# Editing a minibinder against a DUF1963 domain-containing protein from Enterobacterales

Target sequence: MAKKFQALIPALFPEEEAQFWQRLFDSAPLSIFISQLILVFREEQRYLPREAAPLFEEAARCSHLDAAYREITPEYRIERCEFSPCPHPSKELKEAGYRHLQEREREEDRAIPFEEYDIEVFLDEEADVARLDFLPKIPPGLSWMDIGMGGPGMTIYITLTQHDLIQYWGYR

Starting binder sequence: MKKSLYIKLFKNLAYQLLKQNGYSSKEAEELVEELWEKIKKSDDPSKVIEEFGKEKGLPDEVVEKLLKIIAVFIKPLQ

The two are predicted to dock like this:
């Protein structure tokens, strides 16, 4: 557990903070380190990257901080959003979401072109979150009944200000 | 991070240390606030902690842990 946390410190914190967090990690019990991290993330409205969540979930449970930990997860950030439809989203926003979608689909040897998606956008501007539902267009001569319920769509959540990836969900 | 957040982290860590060593929430809060007021006026926080420990009758192990804590914070609090 400790080695995995040490490897994450550079990715979790800005460069100007990394040395402090490394010294704190080296000098304090893990439960103390996690509690201080949670305090800063809550105070500055930071959230864990999705890749770090499983490791932090285990550490928070072992440290009896699982309730406080939940408040800094990407799932909690999204759960608390109040999304409104965005009927005319900018092309820039849609393309930003599409870049993250492409990174997820690179592993599957196929990419559906940007123009082959219907894109539904929802915003929570106060939370700085956009939800983009990417739905492949139905080919001519077919209907939603022909392609089934789940479809190959994906939902991408990004920040409005910097277009950073928050989370994604794939449907089969 | 701003210096004010580093100060908050130091205070929280010192507070938790005192709570873990038998002080009530009220006692720990008052001790930490008084300690910080003395630290911010000093060029030698380690000396302040040692003198504070003698003044307030803090156990030697608490004082030693406070000294370890302040060492982590020297750079960001400068």
């Amino acid at each position: 557990m400790a080695k995995k946390f040490q490897a994450l410190i550079p990715a979790l914190f800005p460069e100007e903070e990394a040395q402090f967090w490394q010294r704190l990690f080296d000098s304090a019990p893990l439960s103390i380190f996690i509690s201080q991290l949670i305090l800063v993330f809550r105070e500055e409205q930071r959230y864990l990257p999705r890749e770090a969540a499983p490791l932090f979930e285990e550490a928070a449970r072992c440290s009896h901080l699982d309730a406080a930990y939940r408040e800094i997860t990407p799932e909690y950030r999204i759960e608390r959003c109040e999304f409104s439809p965005c009927p005319h989203p900018s092309k820039e926003l849609k393309e930003a979401g599409y870049r993250h979608l492409q990174e997820r689909e690179r592993e599957e040897d196929r990419a559906i072109p940007f123009e082959e998606y219907d894109i539904e956008v929802f915003l929570d501007e106060e939370a700085d979150v956009a939800r983009l539902d990417f739905l492949p267009k139905i080919p001519p001569g077919l209907s939603w009944m022909d392609i089934g319920m789940g479809g190959p769509g994906m939902t991408i959540y990004i920040t409005l200000t910097q277009h950073d990836l928050i989370q994604y969900w794939g449907y089969r | 991070m701003k210096k004010s957040l580093y100060i908050k982290l130091f205070k929280n860590l010192a507070y938790q240390l005192l709570k873990q060593n038998g002080y009530s929430s009220k006692e720990a809060e008052e001790l930490v606030e008084e300690l910080w007021e003395k630290i911010k006026k000093s060029d030698d926080p380690s000396k302040v902690i040692e003198e504070f420990g003698k003044e307030k009758g803090l156990p030697d192990e608490v004082v030693e842990k406070l000294l370890k804590i302040i060492a982590v914070f020297i750079k960001p609090l400068q």

All structures and binding outcomes here are model predictions, and experiments might show something different.

## L9->I

What does L9->I do in the binder's first helix?

The variant is superior by the score and becomes the working design. L9 lay against the target's F20, Q36, L39 and V40, with a backbone hydrogen bond to Q36. Isoleucine keeps the F20 and Q36 packing, and the binder's K2 gains a backbone hydrogen bond to target E44. A side chain that branches earlier may fit this largely nonpolar patch better, though the contacts alone do not explain the gain.

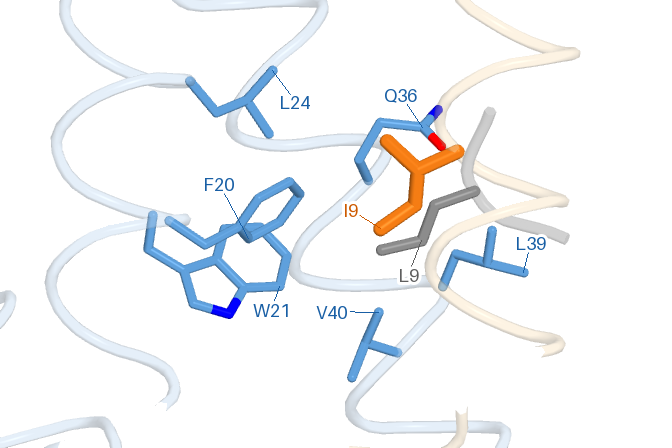
L9->I near target F20, Q36, L39 and V40, with the old side chain gray, the new one orange and target residues blue. The close-ups each come from a single predicted structure, whose polar contacts are dashed; the text goes by what most predictions agree on, which may be fewer bonds.

## M1->S

How does M1->S fare at the binder's N-terminus?

By the score it is far inferior. M1 nestles among the target's E17, F20, W21 and V40, and its backbone hydrogen-bonds to E17. With serine, the binder cannot be placed reliably. A short, polar side chain probably leaves this greasy, aromatic site unfilled.

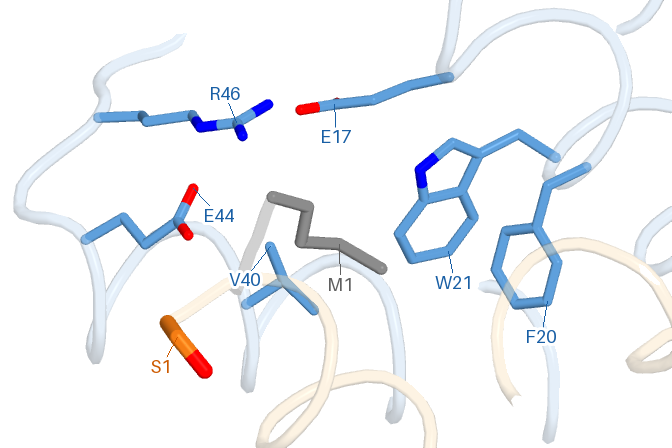
M1->S laid onto the working design's pose, near target E17, F20, W21 and V40.

## Q16->L

What comes of Q16->L, farther along helix 1?

The score is about level, so Q16 stays. Glutamine only grazes the target's I32, and so does leucine. A more hydrophobic side chain seems to add little when it sits this far out.

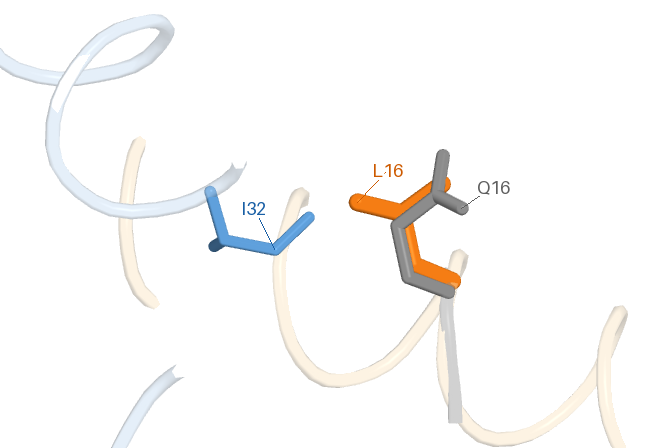
Q16->L beside target I32.

## P76->H

What is the effect of P76->H in helix 4?

It is roughly equal by the score and is not kept. Proline rests against the target's F20, while histidine only brushes F20 and R23. Close packing at this position appears to be dispensable.

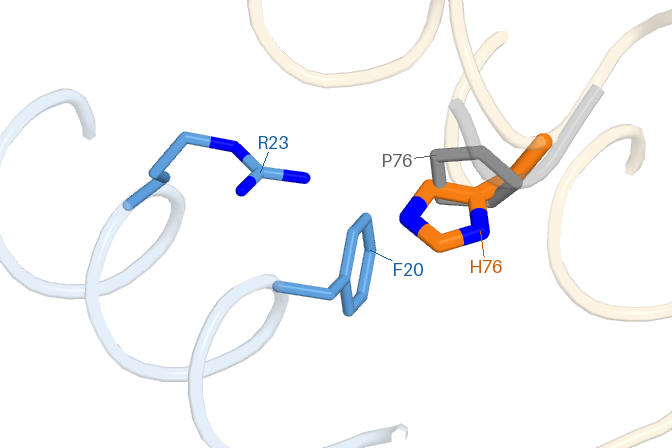
P76->H beside target F20 and R23.

## Y6->L + L13->E + P76->R

How does the binder respond to Y6->L + L13->E + P76->R?

This variant is far inferior by the score. Binder Y6 and P76 contacted the target's F20, and L13 met its I32 and Q36, but now no dependable binding arrangement emerges. Losing an aromatic ring and placing charges beside nonpolar surface could each be costly, and their effects cannot be separated.

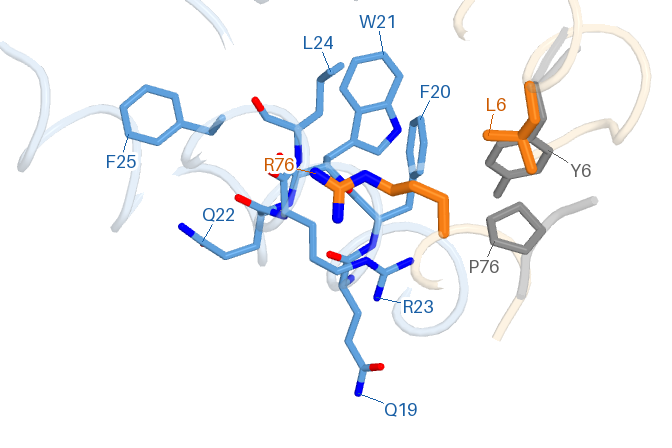
P76->R and Y6->L laid onto the working design's pose, near target F20, W21, R23 and L24.

## M1->P

Where does M1->P leave the design?

It ends up far inferior by the score. Proline still reaches the target's E17 and V40, but loses methionine's contacts with F20 and W21 and the backbone hydrogen bond to E17. Taken with serine, this suggests that the site needs a side chain long enough to reach the aromatic rings.

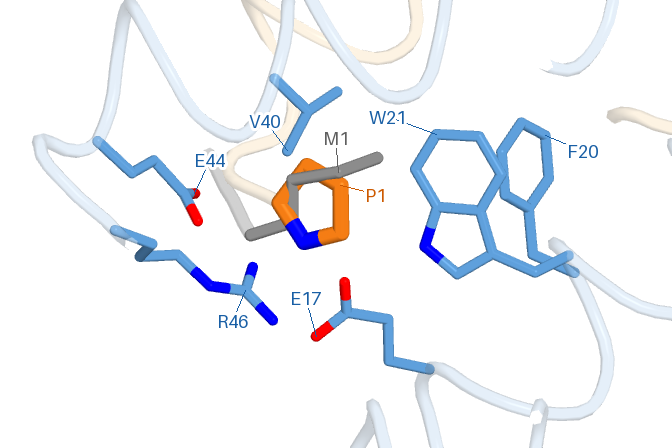
M1->P near target E17, F20, W21 and V40.

## N12->F

What happens with N12->F in helix 1?

The score hardly moves, and N12 remains. Asparagine hydrogen-bonds to the target's Q36, whereas phenylalanine lies against Q36 and I32. Meanwhile, binder K8 loses its contact with target L39 and its salt bridge to E43. The new nonpolar packing may just offset these losses.

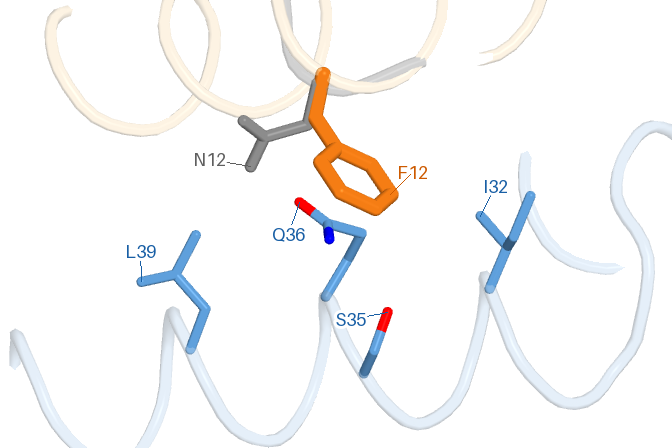
N12->F near target I32, S35, Q36 and L39.

## I9->H

How does I9->H compare with the working design?

The score marks it as far inferior. Isoleucine sat against the target's F20 and Q36, and with histidine the complex has no trustworthy geometry. Since both leucine and isoleucine are accommodated here, the site probably favors an aliphatic side chain over a flat, polar ring.

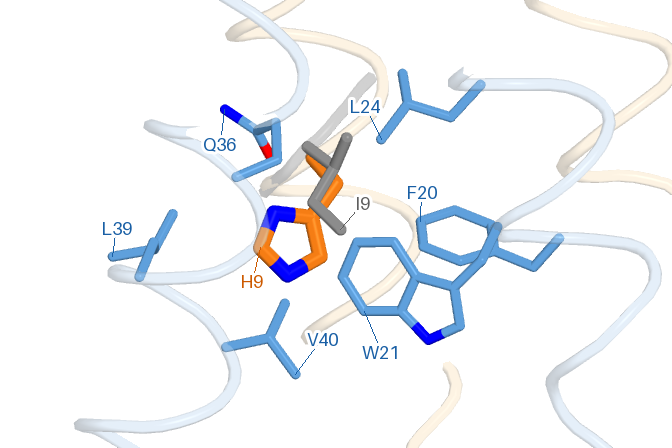
I9->H near target F20, W21, Q36 and V40.

## L5->M + L13->T + P76->H

What results from L5->M + L13->T + P76->H?

The combination is superior by the score, and all three edits join the working design. M5 keeps leucine's contacts with the target's E43 and E44 and adds V40, perhaps through its longer, flexible side chain. T13 retains target I32 but lets go of Q36, and H76 only skims F20.

The binder's L17 and Q20 also come against target I32, with Q20 hydrogen-bonding to S31, while backbone hydrogen bonds from binder K2 to E44 and V72 to R23 disappear. P76->H was neutral alone, which points toward the helix 1 edits, but neither is tested by itself.

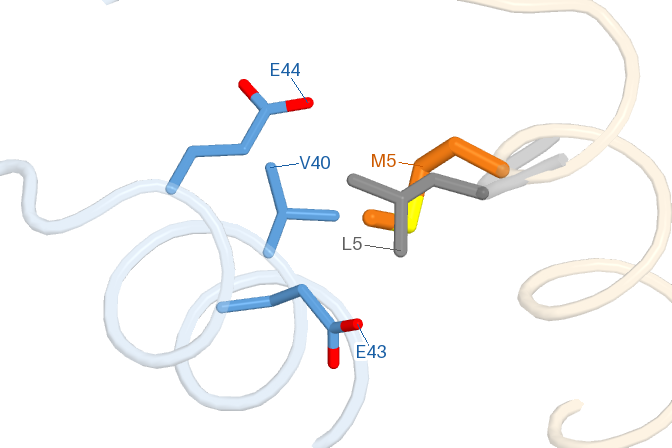
L5->M beside target V40, E43 and E44.

## K68->T + I69->Y + F73->I

What do K68->T + I69->Y + F73->I do to helix 4?

Together they are inferior by the score and are dropped. T68 only grazes the target's S27, which lysine lay against. Y69 keeps A28 but loses S27, and I73 keeps F20 but loses L24. Binder K8 and L17 also part from target L39 and I32, respectively. Looser packing along helix 4 is a plausible cause, though no single edit can be blamed.

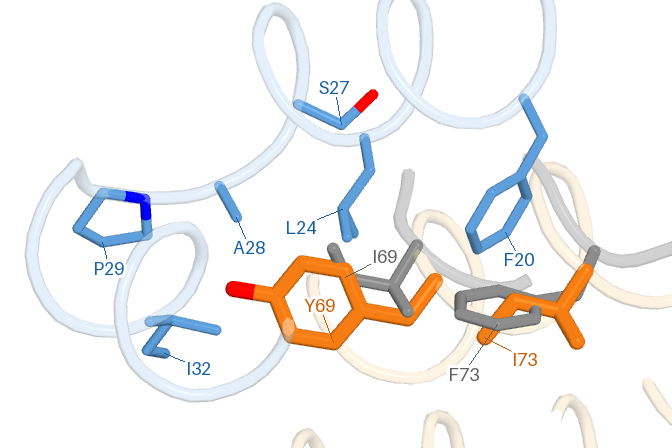
I69->Y and F73->I near target F20, L24, S27 and A28.

## A71->K

What difference does A71->K make?

The two designs are about even by the score, so A71 stays. Both residues hydrogen-bond to the target's R23 through the backbone. That bond needs no particular side chain, which likely explains the tolerance.

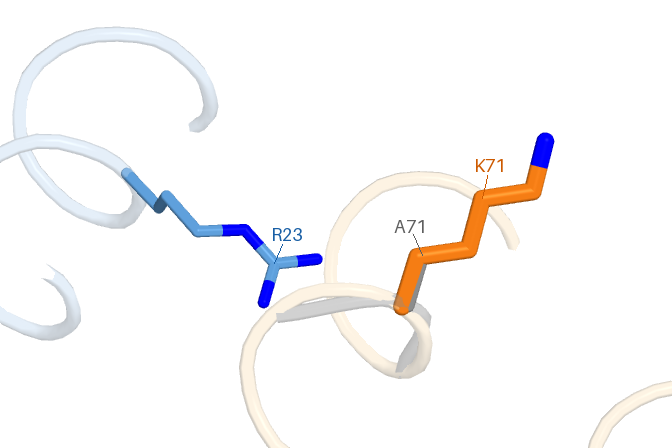
A71->K beside target R23.

## F73->L

How does the design fare with F73->L?

By the score, leucine is inferior. Phenylalanine spans the target's F20 and L24, while leucine reaches only F20. Binder M1 also loses its hydrogen bond to target E17, K8 its contact with L39, and K68 its contact with S27. Isoleucine missed L24 too, so the broad aromatic ring seems better suited to bridging this nonpolar pair.

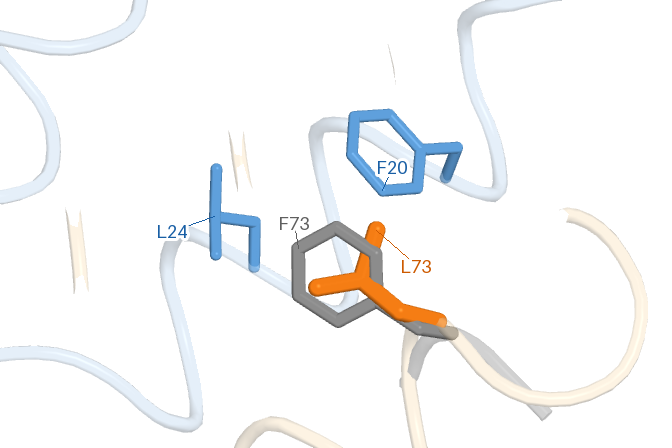
F73->L beside target F20 and L24.

## Q16->I + Q20->R + I69->L

What follows from Q16->I + Q20->R + I69->L?

The variant is inferior by the score and is set aside. Binder I16 and R20 preserve the glutamines' contacts with the target's I32, and R20 keeps the hydrogen bond to S31. L69, however, makes no lasting contact where isoleucine met S27 and A28. Binder L17 also leaves I32, and A71 loses its bond to target R23. The contacts make position 69 the main suspect, without isolating it.

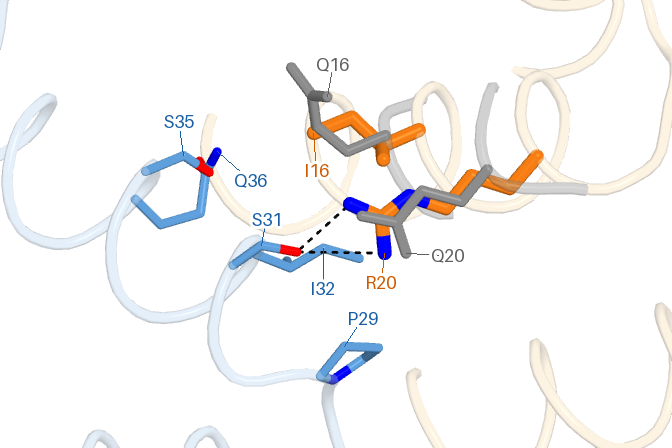
Q20->R and Q16->I near target P29, S31 and I32.

## T13->L + E64->L + V72->D

How do T13->L + E64->L + V72->D play out?

They give a design that is inferior by the score. Binder V72 lay against the target's F20, R23 and L24, and aspartate trades that packing for a salt bridge to R23. Position 13 shifts from target I32 to L24, while position 64 has no consistent contact either way.

Binder K2 regains its bond to target E44 and M5 reaches L39, but binder L17 and Q20 lose I32, and the S31 hydrogen bond goes too. A charge beside F20 and L24 may cost more than the salt bridge returns, although undoing L13->T could also matter.

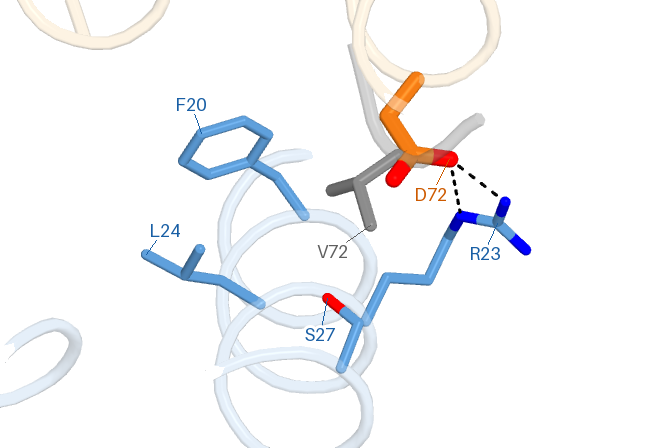
V72->D near target F20, R23 and L24.

## K8->N + Q16->H + H76->V

What is the outcome of K8->N + Q16->H + H76->V?

The score is essentially unchanged, and the edits are not adopted. N8 gives up lysine's contact with the target's L39 and its salt bridge to E43, only brushing Q36. H16 meets I32 as glutamine did, and V76 skims F20 as histidine did. Binder A71 loses its bond to target R23. As with N12->F, the E43 salt bridge appears expendable.

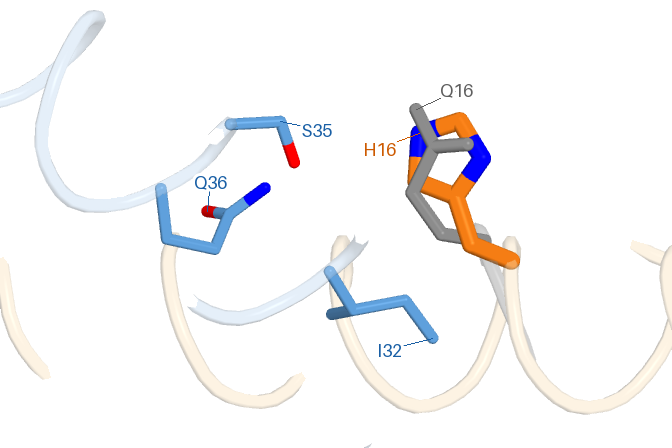
Q16->H near target I32, S35 and Q36.

## Q20->R

What does Q20->R do on its own?

It is on a par by the score, so the binder keeps Q20. Arginine maintains the hydrogen bond to the target's S31 and the contact with I32. It adds P29, while binder L17 loses I32. Either long, polar side chain seems to serve, so the earlier decline with Q16->I + Q20->R + I69->L probably involved the other edits.

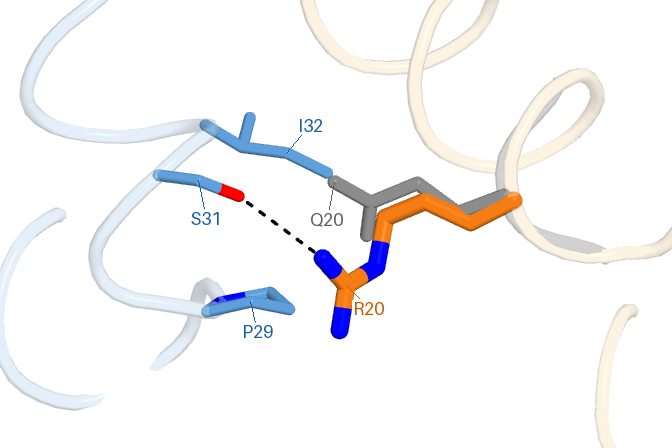
Q20->R near target P29, S31 and I32.

## L17->Q + I69->L + A71->G

How do L17->Q + I69->L + A71->G compare?

The score finds this variant inferior, and it is not kept. Binder L17 rested on the target's I32, whereas glutamine only grazes S27, A28, P29 and I32. L69 again loses S27 and A28, just brushing L24, while G71 keeps the backbone bond to R23. Binder Q20 loses both S31 and I32. Weaker nonpolar packing at positions 17 and 69 may be responsible, and glycine could also loosen the helix.

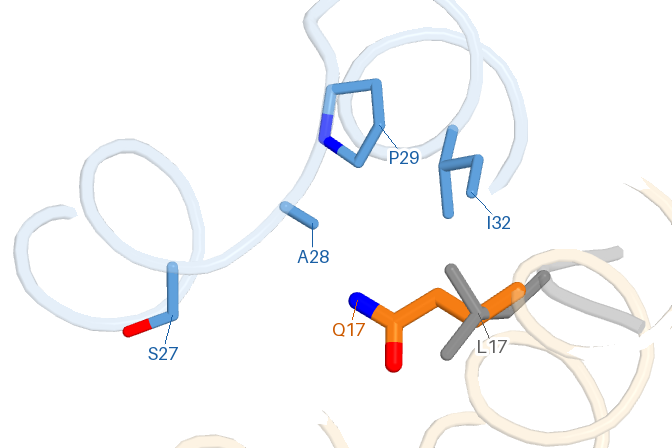
L17->Q near target S27, A28, P29 and I32.

## The final design

The best design overall carries L5->M + L9->I + L13->T + P76->H. It is superior to the start by the score, and its interface is predicted with confidence.

Final binder sequence: MKKSMYIKIFKNTAYQLLKQNGYSSKEAEELVEELWEKIKKSDDPSKVIEEFGKEKGLPDEVVEKLLKIIAVFIKHLQ

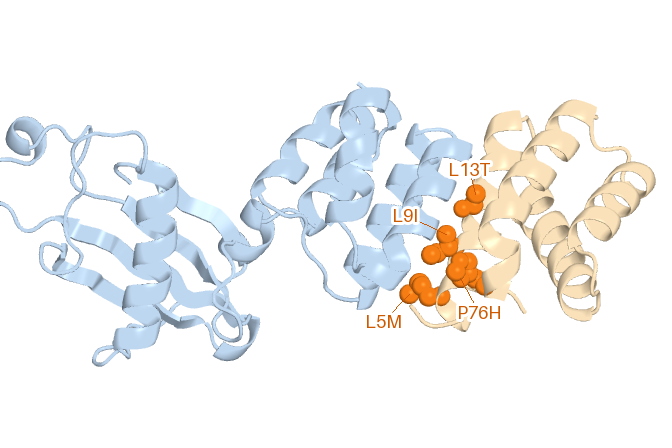
The whole final complex, with the target pale blue, the binder pale orange and side chains that differ from the start as orange spheres.

## What does this target want from a binder?

The predictions favor nonpolar coverage of the target's F20, W21, L24 and V40. The clearest preferences are for a long methionine at binder position 1, an aliphatic residue at 9 and an aromatic ring at 73. Isoleucine does best of the residues tried at 9, and in the final model it reaches F20, W21, Q36 and V40.

Support from combined edits is less direct. It favors binder M5 against target V40, E43 and E44, Y6 against F20, V72 against F20 and L24, and I69 against S27 and A28. Binder T13 and L17 cover target I32, with a long, polar residue at 20 hydrogen-bonding to S31. Binder positions 8, 12, 16, 71 and 76 accept some substitutions with little change in predicted binding.

The predictions argue against short side chains at position 1, histidine at 9 and smaller aliphatic residues at 73. More tentatively, they disfavor replacing I69 or putting acidic residues at 13 and 72, where a charge would face the target's nonpolar surface.